The target, a DNA-binding transcriptional regulator of the ArsR family from Gammaproteobacteria: MKRQTAINAFAALAHDVRLGIFQRLVEAGPAGMAAGRIADKLAISPSSLTFHIAHLERAGLVHSRREGRSIIYSADFGAMGSLVDFLTDKCCGGQPEVCRDLGRKQHKAS

The starting design, a 64-residue minibinder: SPRLRRIARRASELAAELIRKAEESGNEPAIRMLRKFEKAVKILEEEGNEELLEAILKILEALA

This is the structural model for those sequences.
């Protein structure tokens, strides 16, 4: 995984709404979940869902397909696994900005 | 460090719990993804990388 791809993925996950979307899609498994159902479960508007899930899709963490008149979203488990593999590669060591986008500053070292 | 070991233990426990849940639902891609989290926790603990281990813990907490 390229460094910029990892940065984009971490930036996409650095938001409560986007983490919530991703959690729901991981739980749903490969079958995924319809956009309307995701919005309902998170108690957010359709426009808010569209805005945030597009960010996850651009980062490669989510993909979509059309089933009839519905759009079904699925987590990209492989992309998430590759992001985790990147964290244990030496290219992340000494580059704390990659981790900062996950809200790292909320865990200030004493 | 005691803090490093505490974070690693918590992350490992969450990953194991999420794997059991994924196994119960037959979610094979999630199992494979979560096995990578387990491996990452062990590596980052050995390397003493508390910052990345906390990041892993935060993601696992969000998935739980």

The site is a mostly helical, largely hydrophobic surface. The binder's helix 2 lies along target Phe77, Met80, Val84 and Thr88, with a salt bridge to target Asp85. Helix 3 reaches target Leu19, Phe22, Val26 and Leu87, with another salt bridge to target Arg104. Every structure and outcome described here is a computed prediction, and none is a measurement.

Step 1 puts leucine in place of the binder's Glu51 and phenylalanine in place of its Leu63, and ranks far worse than the starting design, the first incumbent. Leucine cannot keep the salt bridge to target Arg104. Phe63 still lies against target Phe22 and Gln23 and adds a backbone hydrogen bond to the latter, but loses target Val26. Either swap could be responsible.

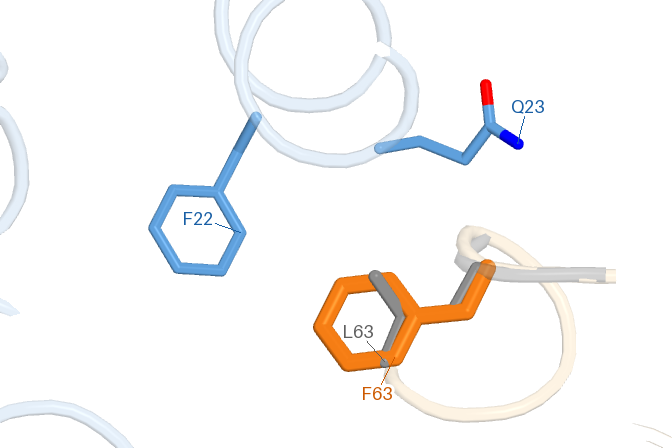
Phenylalanine (orange) in place of Leu63 (gray) beside target Phe22 and Gln23 (blue), with the old binder laid onto the new pose. Dashes in these pictures mark polar contacts in a single prediction; the text goes by what most predictions agree on, which may be fewer bonds.

Step 2 tries leucine in place of both Arg3 and Phe37, glutamate in place of Ile43 and tyrosine in place of Glu54. It ranks far worse. Leu37 keeps target Val84 but no longer reaches Met80, and Glu43 only grazes target Thr88. The binder shifts and loses its bridge to target Arg104. Positions 3 and 54 have no lasting contacts, so thinner hydrophobic packing along helix 2 is the likelier cause.

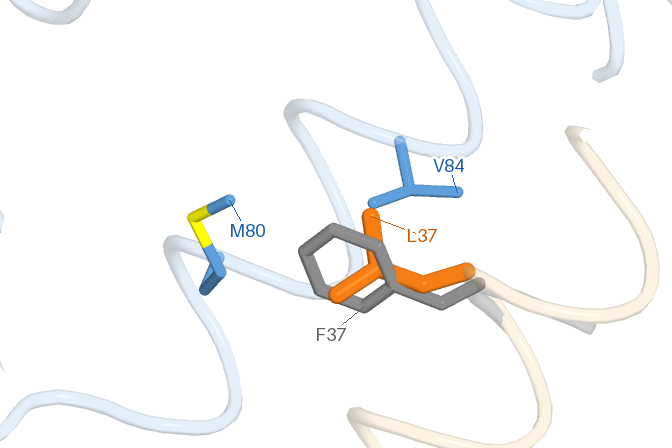
Leucine in place of Phe37, with target Met80 and Val84.

With glutamate in place of both Asn27 and Lys58, lysine in place of Met33 and proline in place of Lys36, step 3 ranks far worse. The binder can no longer be placed reliably. In the incumbent, Asn27 hydrogen-bonds to the backbone of target Val26, Met33 sits among target Val26, Phe77 and Met80, and Lys36 pairs with target Asp85. A charge in that hydrophobic patch and a proline within helix 2 are both plausible liabilities.

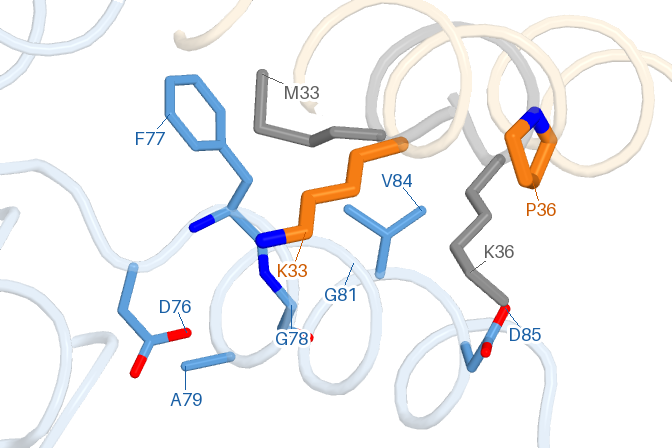
Lysine in place of Met33 and proline in place of Lys36, overlaid on the earlier pose near target Phe77, Val84 and Asp85.

Step 4, arginine in place of Ala40 and histidine in place of Leu44, also ranks far worse and yields no dependable pose. These helix 2 positions face target Thr88, and Ala40 also brushes target Val84. A long, charged arginine may not fit where a methyl group sat, while histidine makes a hydrophobic contact more polar.

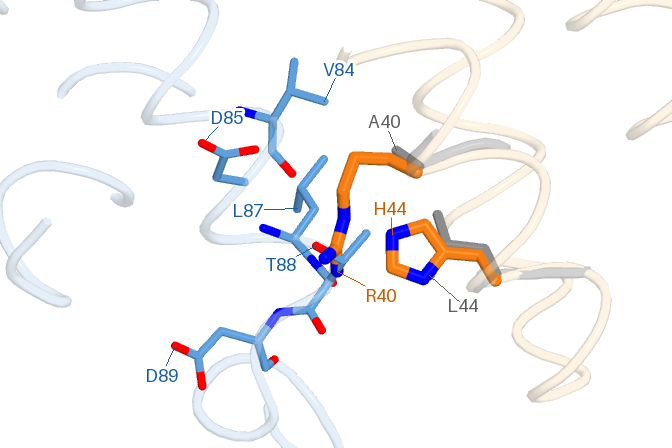
Arginine in place of Ala40 and histidine in place of Leu44, overlaid on the earlier pose near target Val84, Leu87 and Thr88.

Tryptophan in place of Glu51 and histidine in place of Lys58 make up step 5, which ranks far worse. The bridge to target Arg104 disappears, and the indole ring finds no steady partner. Position 58 has none before or after. The bridge is the visible loss, though that does not establish it as the cause.

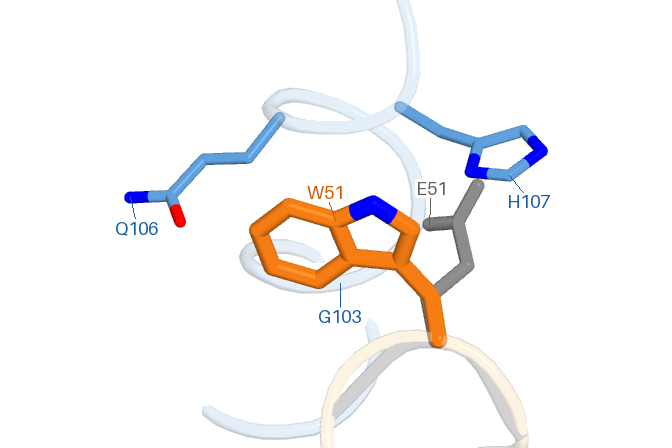
Tryptophan in place of Glu51 near target Gly103, Gln106 and His107, with the old binder laid onto the new pose.

Step 6 sets phenylalanine in place of Met33 and valine in place of Leu44, and the result ranks far worse. Phe33 meets the same target residues as methionine, but the shorter Val44 loses target Thr88. The pose moves, separating binder Ile59 from target Met80 and binder Glu51 from target Arg104. A rigid ring at one end of helix 2 and less reach at the other may together unseat it.

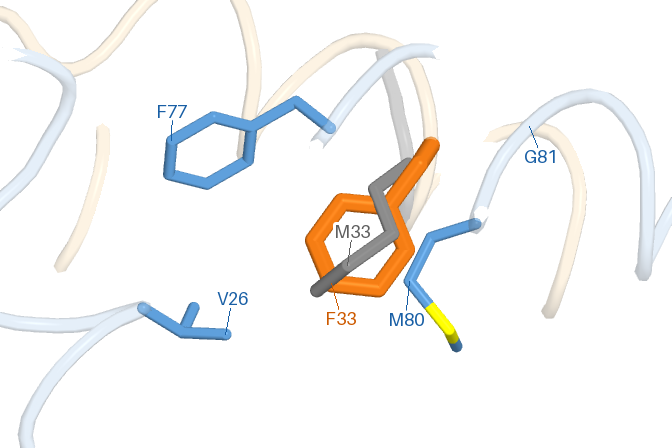
Phenylalanine in place of Met33 among target Val26, Phe77 and Met80, with the old binder laid onto the new pose.

Step 7 combines lysine in place of Arg3, arginine in place of Pro29 and aspartate in place of both Glu51 and Glu54. It ranks far worse, with an uncertain placement. Three swaps preserve charge, so suspicion falls on the loss of Pro29, whose compact ring rests on target Pro30 and Phe77 at the start of helix 2. The shorter aspartates may also destabilize helix 3.

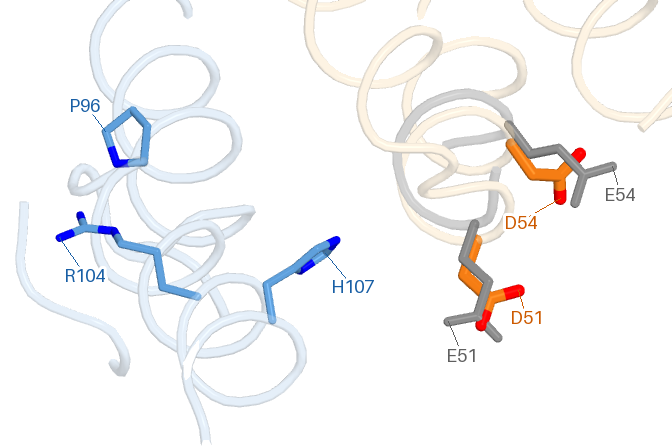
Aspartate in place of Glu51 and Glu54, with target Pro96, Arg104 and His107.

In step 8, arginine in place of Pro29 comes with tyrosine in place of Leu44, and the design again ranks far worse. No reliable pose emerges. The repeat strengthens the case against Arg29 without isolating it, since tyrosine also brings bulk and a hydroxyl to the spot where leucine meets target Thr88.

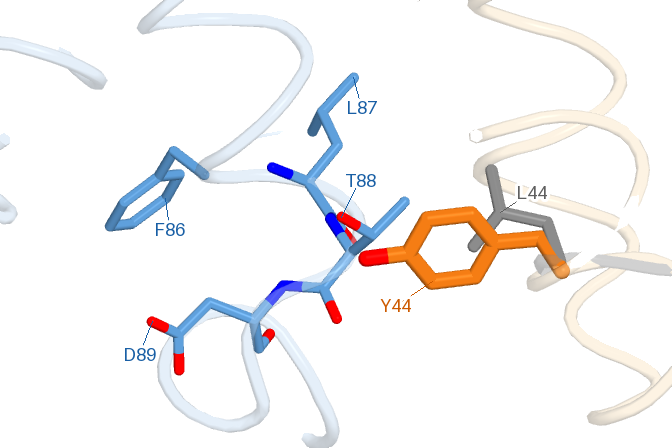
Tyrosine in place of Leu44, overlaid on the earlier pose near target Leu87 and Thr88.

Step 9 puts serine in place of Lys58 and glycine in place of Ala62. It ranks better, and both swaps pass into the new incumbent. On helix 3, Ser58 now brushes target Leu19, while Gly62 trades alanine's packing there for light contact with target Leu19 and Gln23. Smaller residues may let the helix settle more comfortably, but the contacts do not clearly explain the gain. Binder Leu63 loses target Val26 and binder Glu51 loses its bridge to target Arg104, so neither contact appears essential.

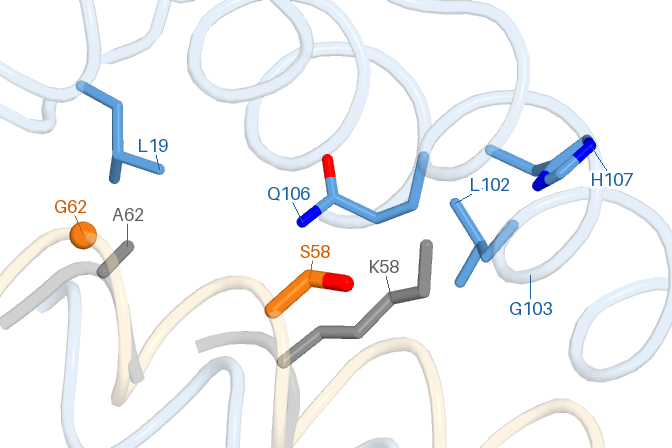
Glycine in place of Ala62 and serine in place of Lys58, with target Leu19, Gln106 and His107.

Step 10 brings arginine in place of Pro29, tyrosine in place of Phe37, histidine in place of Asn49 and proline in place of Ser58. It ranks far worse than the new incumbent and has no trustworthy pose. Besides repeating Arg29, it adds a hydroxyl where Phe37 meets the nonpolar target Met80 and Val84, and risks kinking helix 3 with proline. Asn49, in a loop, has no steady contact to lose.

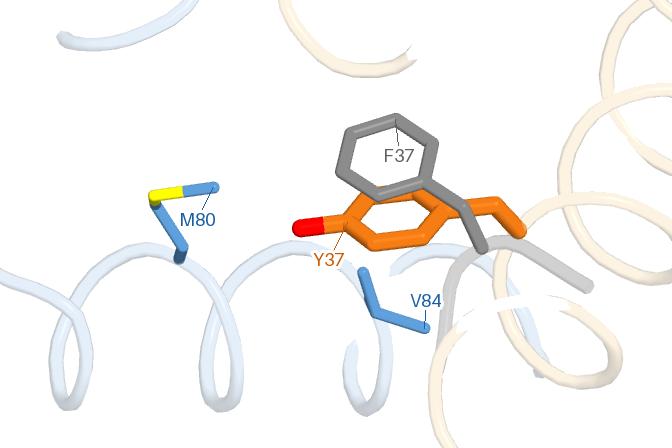
Tyrosine in place of Phe37, with target Met80 and Val84.

Step 11 combines arginine in place of Glu17, phenylalanine in place of Leu44 and leucine in place of both Ala55 and Ile59. It ranks better, and all four swaps carry forward. Where Leu44 only skims target Leu87 and Thr88, Phe44 packs against both. Leu55 reaches target Phe10 and Leu87 from a position that had no steady contact. Fuller cover of this hydrophobic patch probably helps, though no swap is tested alone.

Leu59 gives up isoleucine's packing against target Phe10 and Met80 for light contact with them and target Leu13, and Arg17 stays off the interface. Elsewhere, binder Lys21 gains a salt bridge to target Glu27, while binder Leu63 loses target Gln23.

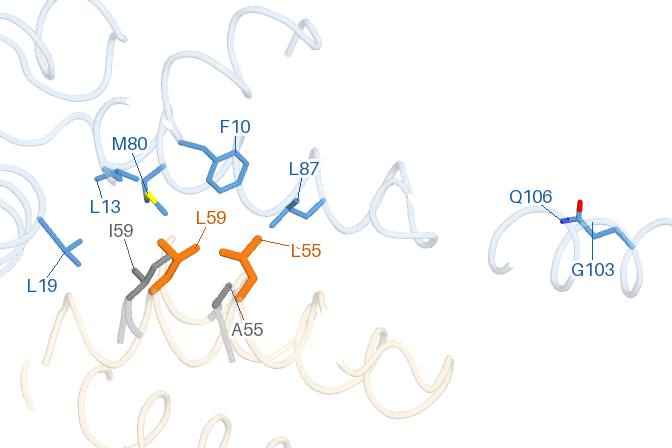
Leucine in place of Ile59 and Ala55, with target Phe10, Leu13, Met80 and Leu87.

With tyrosine in place of Lys36, glutamine in place of both Ala40 and Leu63, and methionine in place of Gly62, step 12 ranks far worse. Its pose is unresolved, so only the old contacts offer clues. Tyrosine cannot replace the charge pairing with target Asp85, glutamine is a more polar partner for target Phe22 than Leu63, and two small residues close to the target become bulky.

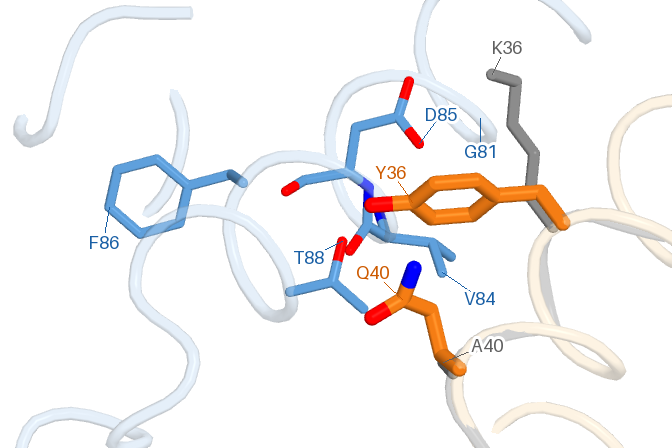
Tyrosine in place of Lys36 and glutamine in place of Ala40, overlaid on the earlier pose near target Val84, Asp85 and Thr88.

Step 13, phenylalanine in place of Asn49 and glutamate in place of Leu52, ranks about the same, and the incumbent stays. Loop position 49 goes from grazing target Cys92 to lying against target Cys91 and His107, while position 52 loses its light contact with target Leu87 and Cys92. The effects may cancel, or both may matter little.

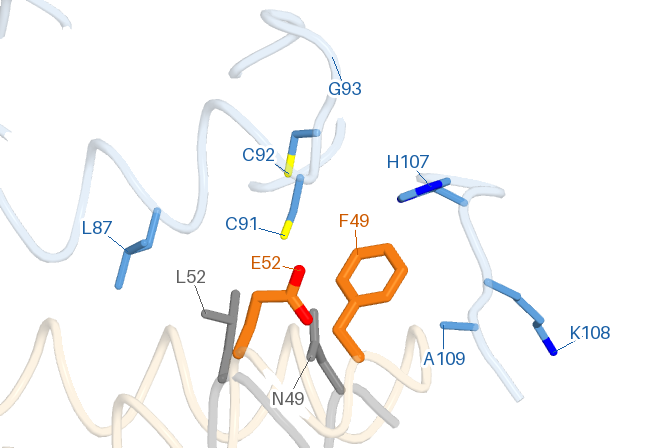
Phenylalanine in place of Asn49 and glutamate in place of Leu52, with target Leu87, Cys91, Cys92 and His107.

Step 14 tries methionine in place of Lys21, phenylalanine in place of Met33, tyrosine in place of Phe44 and arginine in place of Glu51. The variant ranks far worse and cannot be placed with confidence. Methionine removes the charge that pairs with target Glu27, whereas Glu51 by now has no steady partner. Phe33 and Tyr44 have each appeared in an earlier setback, which suggests, without proving, that a ring at 33 and a hydroxyl at 44 fit poorly.

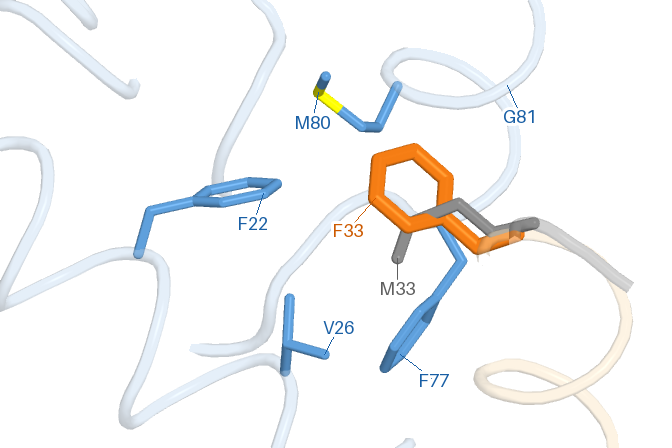
Phenylalanine in place of Met33, overlaid on the earlier pose among target Phe22, Val26, Phe77 and Met80.

Glutamine in place of Asn27, leucine in place of both Ala40 and Ile56, and methionine in place of Leu52 form step 15. It ranks far worse, again without a reliable pose. Positions 52 and 56 touch the target only lightly in the incumbent. Glutamine's extra carbon may spoil the hydrogen bond to the backbone of target Val26, and Leu40 may crowd target Val84 and Thr88.

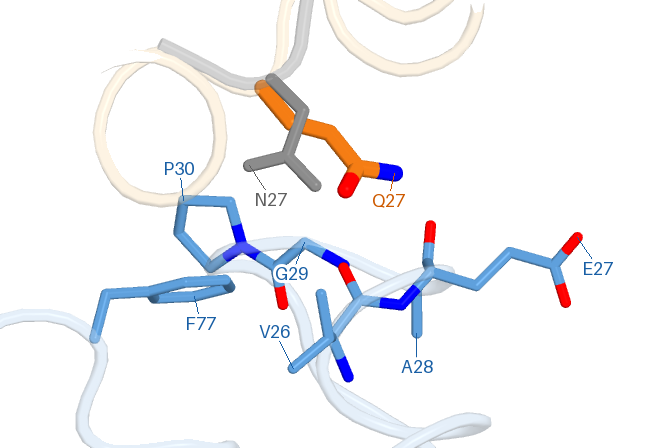
Glutamine in place of Asn27, overlaid on the earlier pose near target Val26, Glu27 and Pro30.

Step 16 places valine in place of Leu55 and proline in place of Ile56, and ranks worse. Val55 still packs against target Phe10 and Leu87, while Pro56 loses isoleucine's slight contact with target Val84 and Leu87. Proline lacks the backbone NH that a helix needs, making it the likelier culprit, although valine's smaller size may contribute.

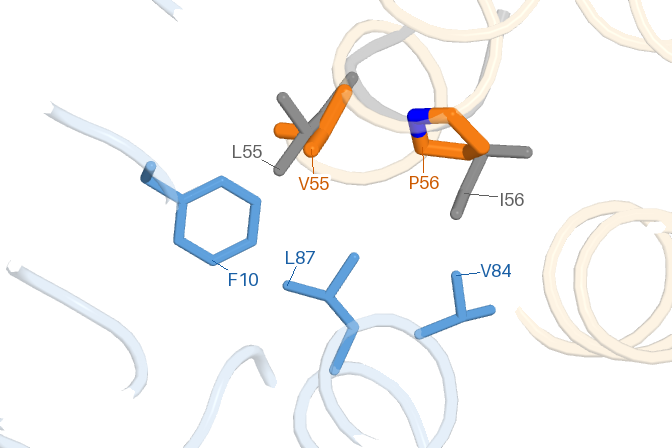
Valine in place of Leu55 and proline in place of Ile56, with target Phe10, Val84 and Leu87.

Step 17 brings methionine in place of Asn27, phenylalanine in place of Pro29, tyrosine in place of Met33 and threonine in place of Leu52. It ranks far worse, and its placement is uncertain. Methionine lacks asparagine's hydrogen-bonding amide, and two large rings may overfill the space around target Phe77. Leu52 has only light contacts to lose.

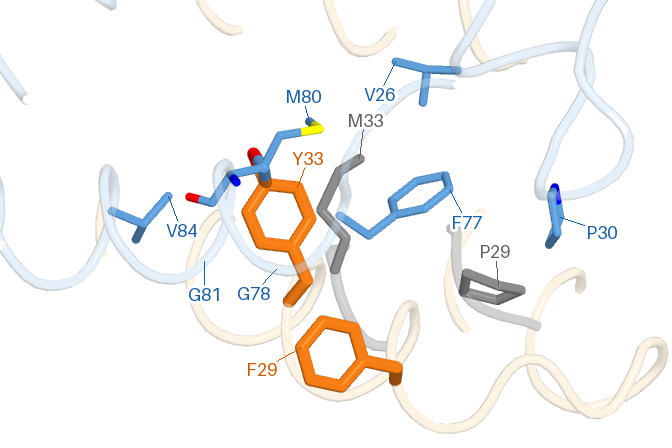
Tyrosine in place of Met33 and phenylalanine in place of Pro29, with target Val26, Pro30, Phe77 and Met80.

The best design overall is that of step 11, carrying Arg17, Phe44, Leu55, Ser58, Leu59 and Gly62. It ranks far better than the start, and its predicted interface is confident.

Its sequence: SPRLRRIARRASELAARLIRKAEESGNEPAIRMLRKFEKAVKIFEEEGNEELLELILSLLEGLA

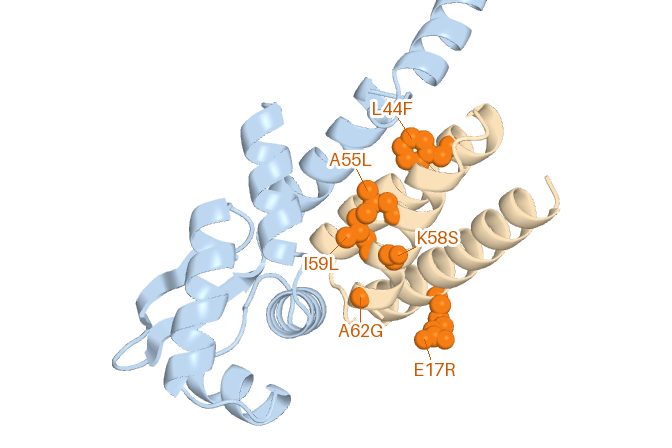
The whole final complex, with the target pale blue, the binder pale orange and the side chains that differ from the start as orange spheres.

The predictions favor a binder whose helix 2 presents a continuous hydrophobic face. That means compact Pro29 and Ala30 against target Phe77, flexible Met33 among target Val26, Phe77 and Met80, Phe37 on target Met80 and Val84, and Ile43 and Phe44 around target Thr88. On helix 3, they favor an aliphatic side chain at 55 for target Phe10 and Leu87, leucine at 63 for target Phe22, and small residues at 58 and 62 near target Leu19. Three polar contacts border this core: binder Lys21 with target Glu27, binder Asn27 with the backbone of target Val26, and binder Lys36 with target Asp85. The bridge to target Arg104 appears dispensable, and binder positions 49 and 52 tolerate at least one joint change.

The predictions disfavor bulk at binder positions 29 and 40, a charge or ring at 33, more polar side chains at 37, 43 and 44, and new prolines within the helices. Each of these comes from swaps made in combination, so each is an inferred risk.